User: How can a binder cover exposed hydrophobic side chains while also satisfying the charges and strand backbone around them? This site on a response regulator from Eubacteriales poses that problem for a nanobody.

Target: MYCIAILTDQEQEGQNCAEYIRNYCTEKKVFPLIEIYQNQEQFFGRIRKTVPAVVFLALPGVSGLNAAEHLRSLYPKCGIIWCSDLDFSLHAFRMRIEYFFMKPVEEQKIKEGLSIWFERRNVI

Starting nanobody: QLQLVESGGGLVQAGGSLRLSCTASGSYVYMGWFRQGPGKEREFVAVIDSSSGSTYYVDSVKGRFTISRDNAKNTLYLQMNSLKSEDTAVYYCAAVRNRYEISKYWGKGTRVTVSS

Modelled complex:
């Protein structure tokens, strides 16, 4: 069993992301633990013990960039699907981010990001 | 569907040079190189932005490596000069087709071994 974590600053966005992730995972017959975080400090404190397989990162602006950099630096094997209100596409490329897209969060974008992650792992 | 085919890897002595090539099918907004040393994660090496022509490098290769592109052949190059043993890795070409949705396509890699 593996964990998919969601890091966002908006409660409803987190709930929507979790629903979209569950829909995709149910379709693929996988059942990860899905955890939602709205506090970056709590998130990093918690994942030290159990690193997620993939993080859906939806913190806006520079907070999102800093979180992505921290994740890539501290946990290089952890996958990152990154949604931002700013165009960090070049940063996403350089950091080997699995999938980056501009807000708003949409189910099709989440499915595409997860599809890329599973293909990379050769799970499909 | 985007296909990336790397070539040009091989064995070279420290201080030597090597030129990697990557032929792509279709168009892209970013194309670049990553490398993976033994027991390490893939790391960024260099990228070119197709629209601006701007290039970016990881610090460890600045001044030694040059990324360039031949649009007529749809081919990306990485000129590697003053090679060091720490440059030993499998080098991967990567490309992105859409600036607003960054999903990378990867080649299968080409091996570079730098002997002392």
């Amino acid at each position: 069993m593996y964990c998919i974590a969601i890091l966002t600053d908006q409660e409803q966005e987190g709930q929507n992301c979790a629903e979209y992730i569950r829909n995709y995972c149910t379709e693929k017959k996988v059942f990860p633990l899905i955890e939602i975080y709205q506090n970056q400090e709590q998130f990093f404190g918690r994942i030290r013990k159990t690193v997620p397989a993939v993080v859906f990162l939806a913190l806006p602006g520079v907070s999102g960039l800093n979180a992505a950099e921290h994740l890539r630096s501290l946990y290089p094997k952890c996958g990152i699907i990154w949604c931002s209100d700013l165009d960090f596409s070049l940063h996403a490329f350089r950091m080997r981010i699995e999938y980056f897209f501009m807000k708003p969060v949409e189910e099709q974008k989440i499915k595409e990001g997860l599809s890329i992650w599973f293909e990379r792992r050769n799970v499909i | 569907q985007l296909q990336l085919v790397e070539s040009g890897g091989g064995l070279v002595q420290a201080g030597g040079s090597l030129r990697l090539s990557c032929t792509a099918s279709g168009s892209y907004v970013y194309m670049g190189w990553f490398r993976q040393g033994p027991g390490k994660e893939r790391e960024f090496v260099a990228v070119i932005d197709s629209s601006s022509g701007s290039t970016y490098y990881v610090d460890s290769v600045k001044g030694r490596f040059t990324i360039s592109r031949d649009n007529a052949k749809n081919t990306l190059y990485l000129q590697m000069n003053s090679l060091k043993s720490e440059d030993t890795a499998v080098y991967y070409c990567a490309a992105v087709r859409n600036r607003y949705e960054i999903s990378k396509y990867w080649g299968k890699g080409t091996r570079v071994t730098v002997s002392s």

Model: It has to match both shape and polarity. All structures and binding outcomes here are computed, not measured. Numbering runs sequentially along each chain, without an antibody scheme, and each trial modifies the incumbent, the best design so far.

User: Binder Glu101 touches target Tyr99 and forms a salt bridge with target Lys109. What does E101Y do?

Model: Predicted binding is about level, so the start remains the incumbent. Tyrosine keeps only the contact with target Tyr99, suggesting that the salt bridge is dispensable.

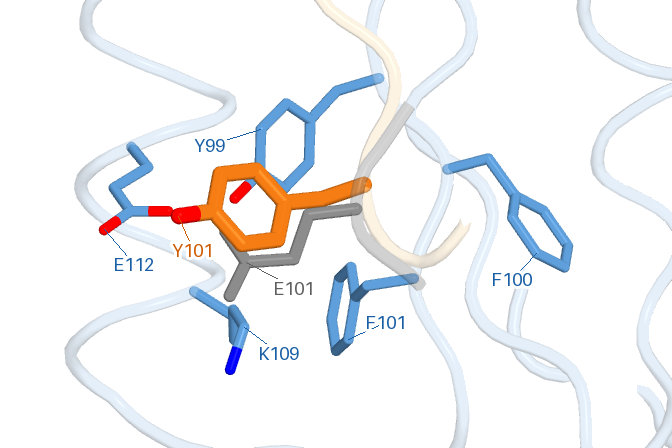
E101Y near target Tyr99 and Lys109, with the old side chain gray, the new one orange and target residues blue. Each close-up shows one of several predicted models, with close polar atoms joined by dashes; only those that persist from model to model count as bonds in the text.

User: And E101I, replacing that same glutamate?

Model: Again the prediction hardly moves, and the swap is dropped. Isoleucine touches target Tyr99 and Lys109 without pairing charges.

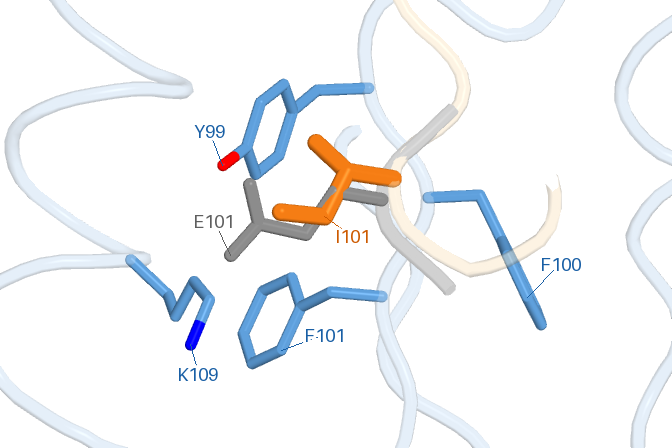
E101I beside target Tyr99 and Lys109.

User: Binder Val47 touches target Leu90 and Phe93, and binder Ala94 meets the same ring. What about V47Q with A94M?

Model: The pair brings a large predicted loss. No reliable binding arrangement emerges, so contacts cannot assign blame to either swap.

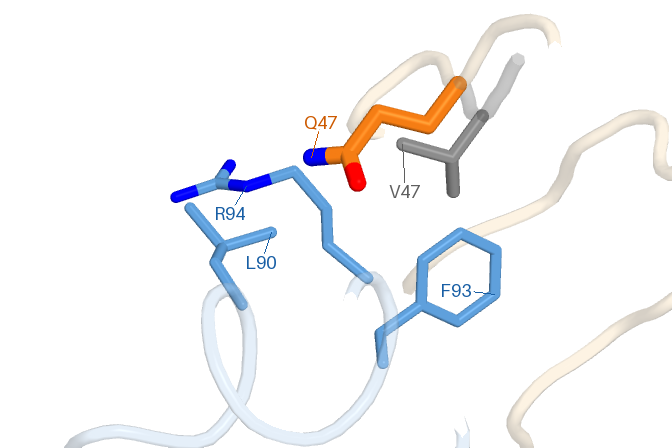
V47Q with target Leu90, Phe93 and Arg94.

User: What if A94M alone replaces the alanine against target Phe93?

Model: That suffices for a large predicted loss. Methionine still touches the ring, but probably crowds a space suited to a methyl group.

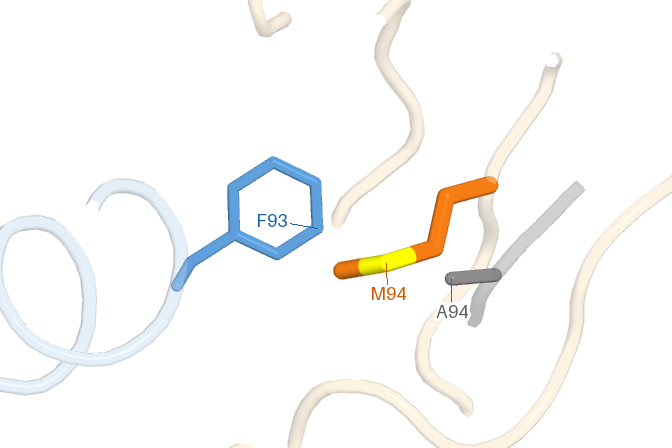
A94M beside target Phe93.

User: Binder Tyr30 hydrogen-bonds to target Ser89 and lies against it, Leu90 and Phe93. How does Y30L fare?

Model: It gives a predicted loss. Leucine retains both hydrophobic partners but loses target Ser89, so tyrosine's reach and hydroxyl seem useful.

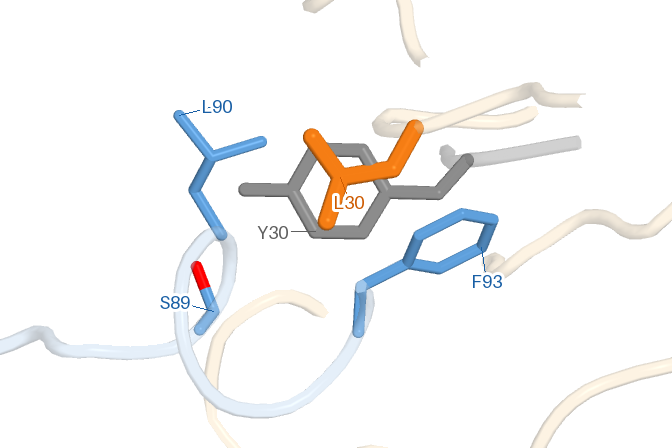
Y30L with target Ser89, Leu90 and Phe93.

User: Binder Arg99 only grazes target Asp87 and Ser89. What follows from R99S?

Model: A predicted loss follows. Serine just brushes target Ser89. Such faint contacts explain little, though attraction between arginine and target Asp87 may matter.

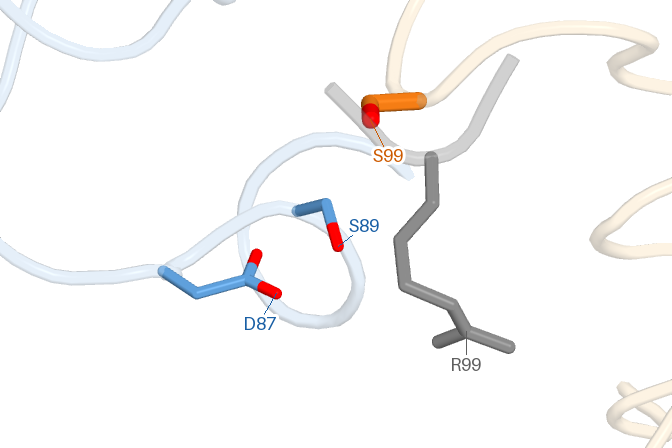
R99S near target Asp87 and Ser89.

User: Y30F removes the hydroxyl bonded to target Ser89, while G32E replaces a glycine scarcely touching target Phe93. What happens together?

Model: The predicted loss is large, and the nanobody cannot be placed with confidence. Glutamate might force bulk and charge against the ring, but neither swap is isolated.

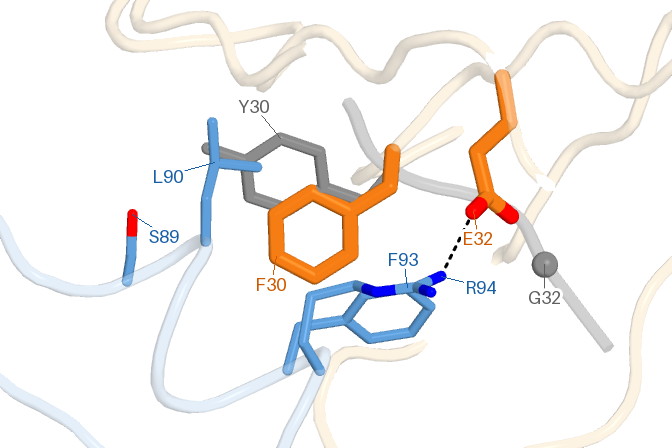
Y30F and G32E near target Ser89, Leu90 and Phe93.

User: Binder Ile102 touches target Ser89 and Phe100, sharing a backbone hydrogen bond with the latter. What about I102M?

Model: This is a predicted gain and becomes the incumbent. Methionine keeps those contacts and adds target Ala92 and Phe93. Its longer, unbranched chain probably fills space that isoleucine cannot reach.

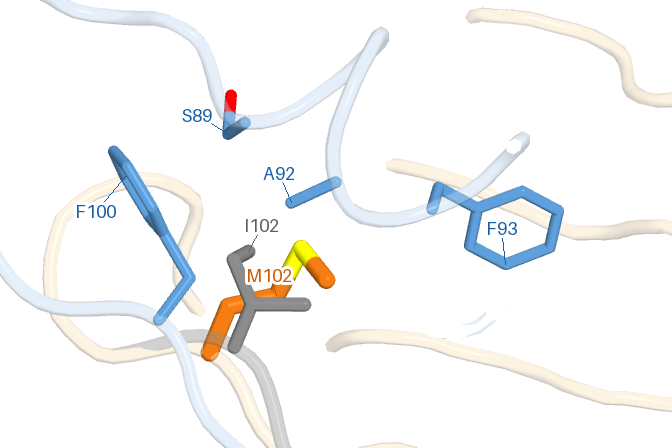
I102M among target Ser89, Ala92, Phe93 and Phe100.

User: Binder Met31 grazes target Phe93, and binder Ser103 touches target Tyr99. How does M31A with S103R compare?

Model: The pair yields a predicted gain, and both swaps carry forward. Binder Ala31 remains marginal to the interface, while binder Arg103 touches target Tyr99 and Ile116 and forms a salt bridge with Glu112. Elsewhere, hydrogen bonds to target Ser89 appear and two salt bridges disappear. Arginine's reach and charge are a plausible cause, but the credit belongs to the pair.

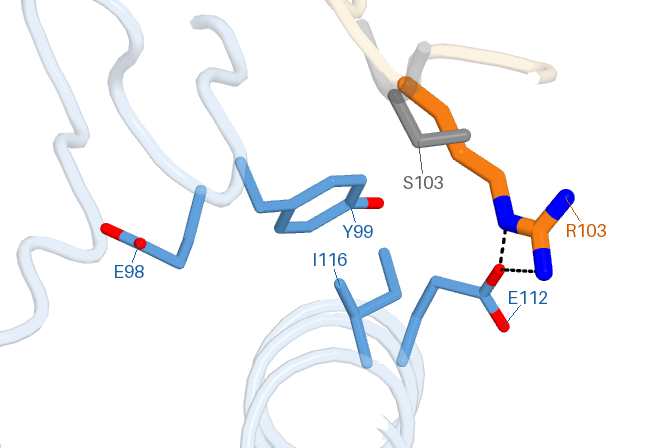
S103R with target Tyr99, Glu112 and Ile116.

User: Binder Lys104 rests on target Phe93 and hydrogen-bonds to the backbone of target Ile97. What does K104N do?

Model: Predicted binding holds steady, and the incumbent stays. Asparagine trades those contacts for a backbone hydrogen bond with target Arg120, perhaps an even exchange given other shifts across the interface.

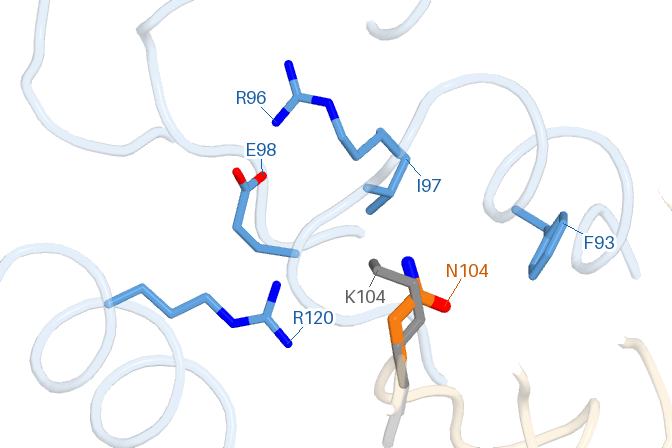
K104N near target Phe93, Ile97 and Arg120.

User: Binder Tyr30 now bonds to both the side chain and backbone of target Ser89. What about Y30R?

Model: A large predicted loss results. Arginine keeps one bond to target Ser89 and touches Leu90 and Phe93, but loses the backbone bond. A charge probably suits this hydrophobic patch poorly.

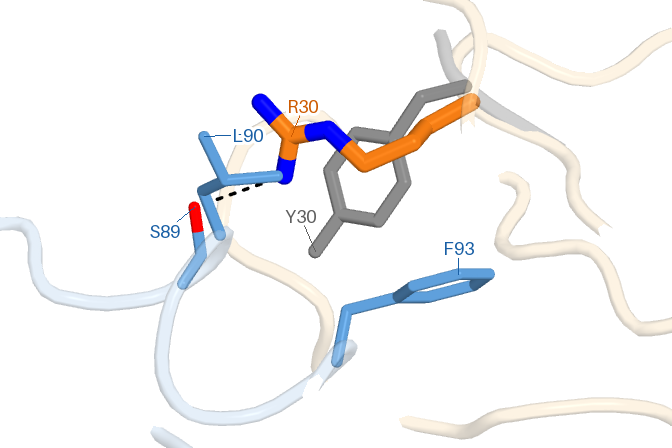
Y30R beside target Ser89, Leu90 and Phe93.

User: Binder Glu101 now hydrogen-bonds to target Tyr99 while pairing with Lys109. What does reversing its charge with E101K do?

Model: It produces a predicted loss, despite a new salt bridge to target Glu112. Since uncharged replacements are tolerated in the starting design, repulsion from target Lys109 is a likelier cause than the missing glutamate.

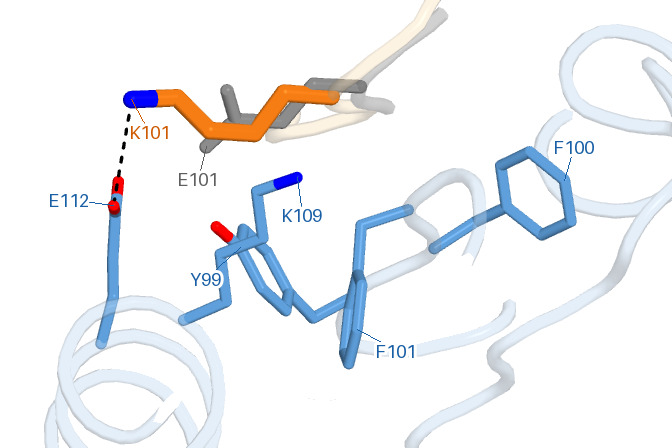
E101K with target Tyr99, Lys109 and Glu112.

User: Binder Tyr56 lies against target Leu90 and Arg94. How does Y56D fare?

Model: The prediction is essentially unchanged, so tyrosine stays. Aspartate forms a salt bridge with target Arg94, which may offset the reduced packing around Leu90.

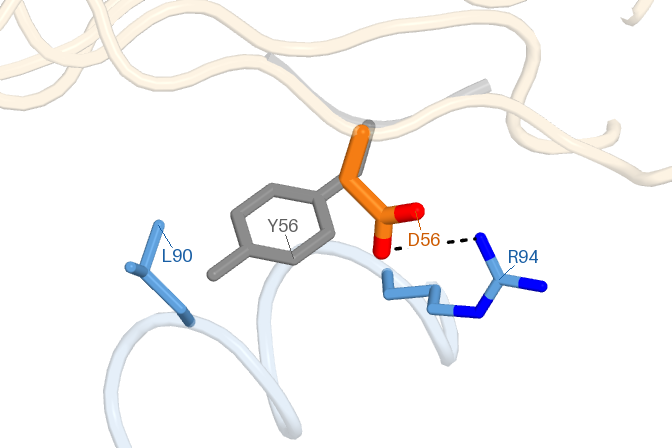
Y56D near target Leu90 and Arg94.

User: Binder Glu101 engages target Tyr99 and Lys109, while binder Met102 contacts target Ser89, Ala92, Phe93, Ile97, Tyr99 and Phe100. What about E101M with M102L?

Model: Together they give a predicted loss. Binder Met101 touches only target Lys109, and binder Leu102 keeps just target Ser89 and Phe100, including the backbone bond. Leucine seems to fall short as isoleucine does, although either swap could contribute.

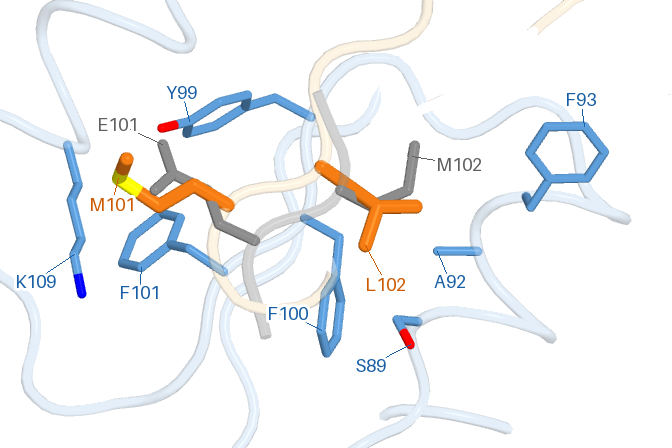
E101M and M102L near target Phe93, Tyr99, Phe100 and Lys109.

User: Binder Ala94 touches target Phe93. What if A94F puts a second ring there?

Model: There is a large predicted loss, with no dependable model of the complex. Alongside the methionine result, this suggests too little room for a big side chain.

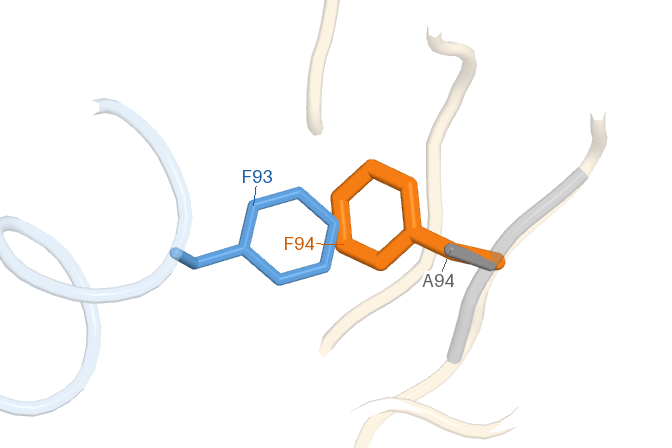
A94F beside target Phe93, with the variant laid onto the incumbent's pose.

User: Binder Tyr100 touches target Asp87 and target Met102, pairing backbones with the latter. What does Y100F change?

Model: Predicted binding stays much the same, and the swap is not kept. Phenylalanine touches both partners, though the backbone bond drops out. The hydroxyl appears to add little.

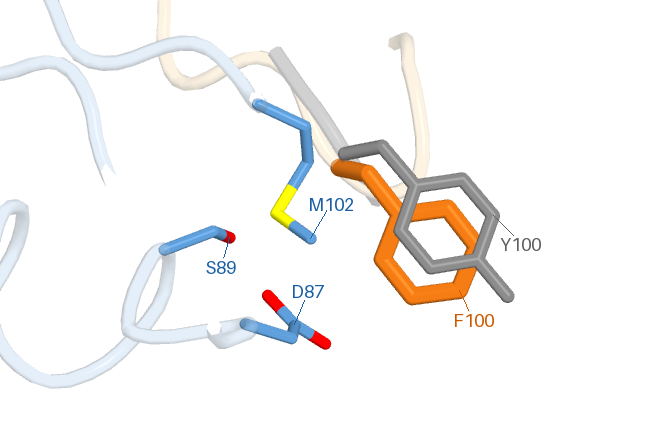
Y100F with target Asp87 and Met102.

User: Binder Arg103 touches target Tyr99 and Ile116 and pairs with Glu112. What about R103Y?

Model: That trial shows a large predicted loss. Tyrosine retains only target Ile116, and the neighboring salt bridge from binder Glu101 to target Lys109 also goes. The position seems to favor a long, positive side chain.

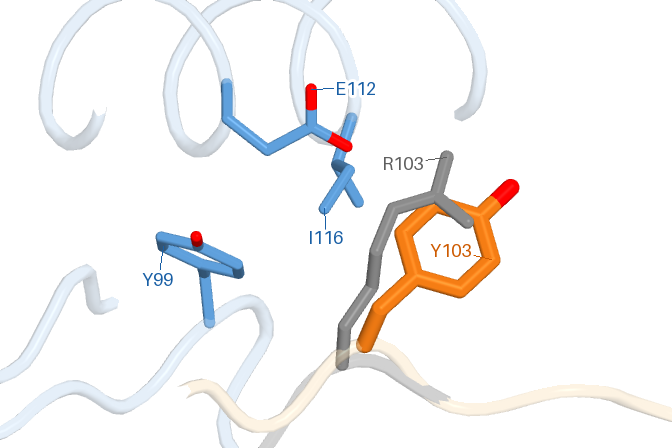
R103Y near target Tyr99, Glu112 and Ile116.

User: Binder Tyr30 bonds to target Ser89, and binder Tyr56 covers target Leu90 and Arg94. How does Y30W with Y56A do?

Model: The outcome is a predicted loss. Tryptophan touches target Ser89, Leu90 and Phe93 without hydrogen bonding, while alanine hardly reaches target Arg94. Lost bonds, lost packing or both could be responsible.

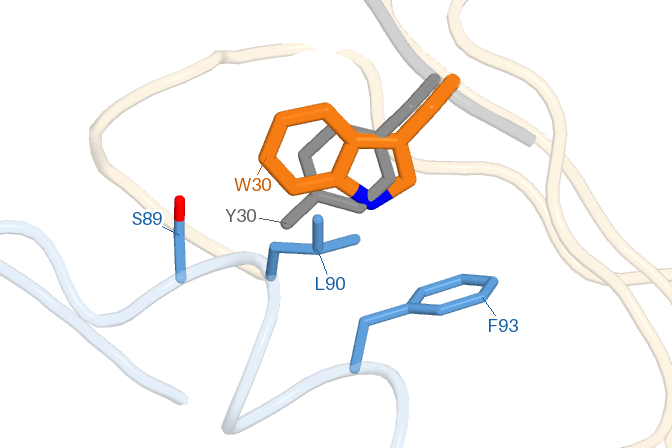
Y30W with target Ser89, Leu90 and Phe93.

User: Binder Lys104 still touches target Phe93 and bonds to the backbone of target Ile97. What does K104F do?

Model: It brings a predicted gain and is kept. Phenylalanine gives up the hydrogen bond and lies against target Phe93 and Arg96. Elsewhere, salt bridges to target Arg96 and Asp87 return while a few other contacts lapse. A ring probably covers these flat aromatic and guanidinium groups better than lysine or asparagine does.

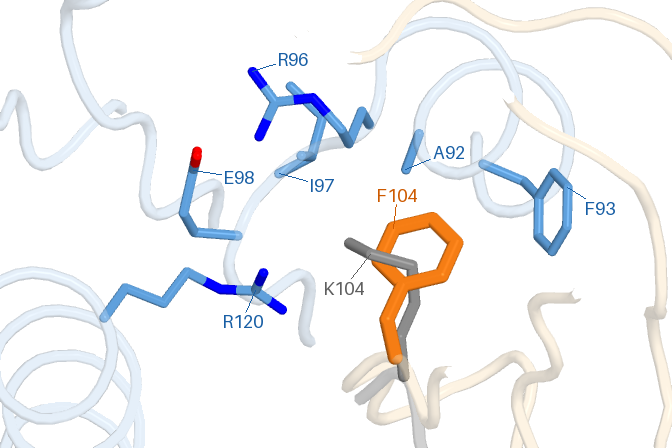
K104F near target Phe93, Arg96 and Ile97.

User: Which design comes out best overall?

Model: The one carrying M31A, I102M, S103R and K104F, which shows a large predicted gain over the start and a confidently modelled interface.

Final nanobody: QLQLVESGGGLVQAGGSLRLSCTASGSYVYAGWFRQGPGKEREFVAVIDSSSGSTYYVDSVKGRFTISRDNAKNTLYLQMNSLKSEDTAVYYCAAVRNRYEMRFYWGKGTRVTVSS

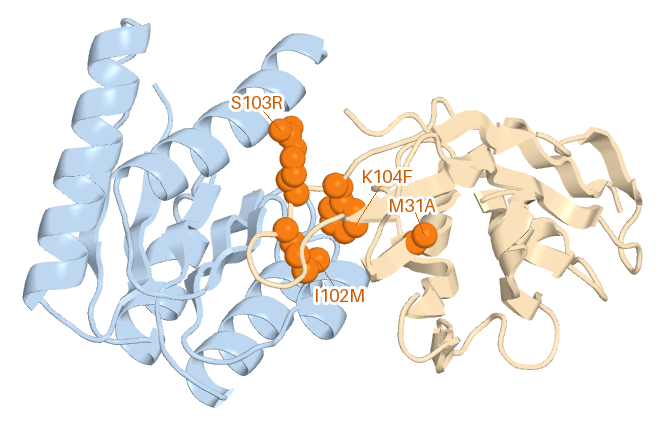
The final complex, with the target pale blue, the binder pale orange and side chains that differ from the start as orange spheres.

User: What does this target want from a binder?

Model: The predictions favor a close hydrophobic fit around target Phe93, supplied by binder Tyr30, Phe34, Phe44, Val47, Val96, Met102 and Phe104. On the binder, position 30 does best with tyrosine, which also bonds to target Ser89. Position 102 favors a flexible, unbranched hydrophobic chain, with its backbone paired to target Phe100, and position 104 favors an aromatic ring.

Around that core, the predictions favor binder Arg103 facing target Glu112 and binder Arg99 near target Asp87. Binder positions 56, 100 and 101 tolerate some variety, and a new salt bridge alone does not ensure a predicted gain. The changes to avoid in the binder are bulk at 94, positive charge at 30 or 101, and removal of the arginine at 99 or 103.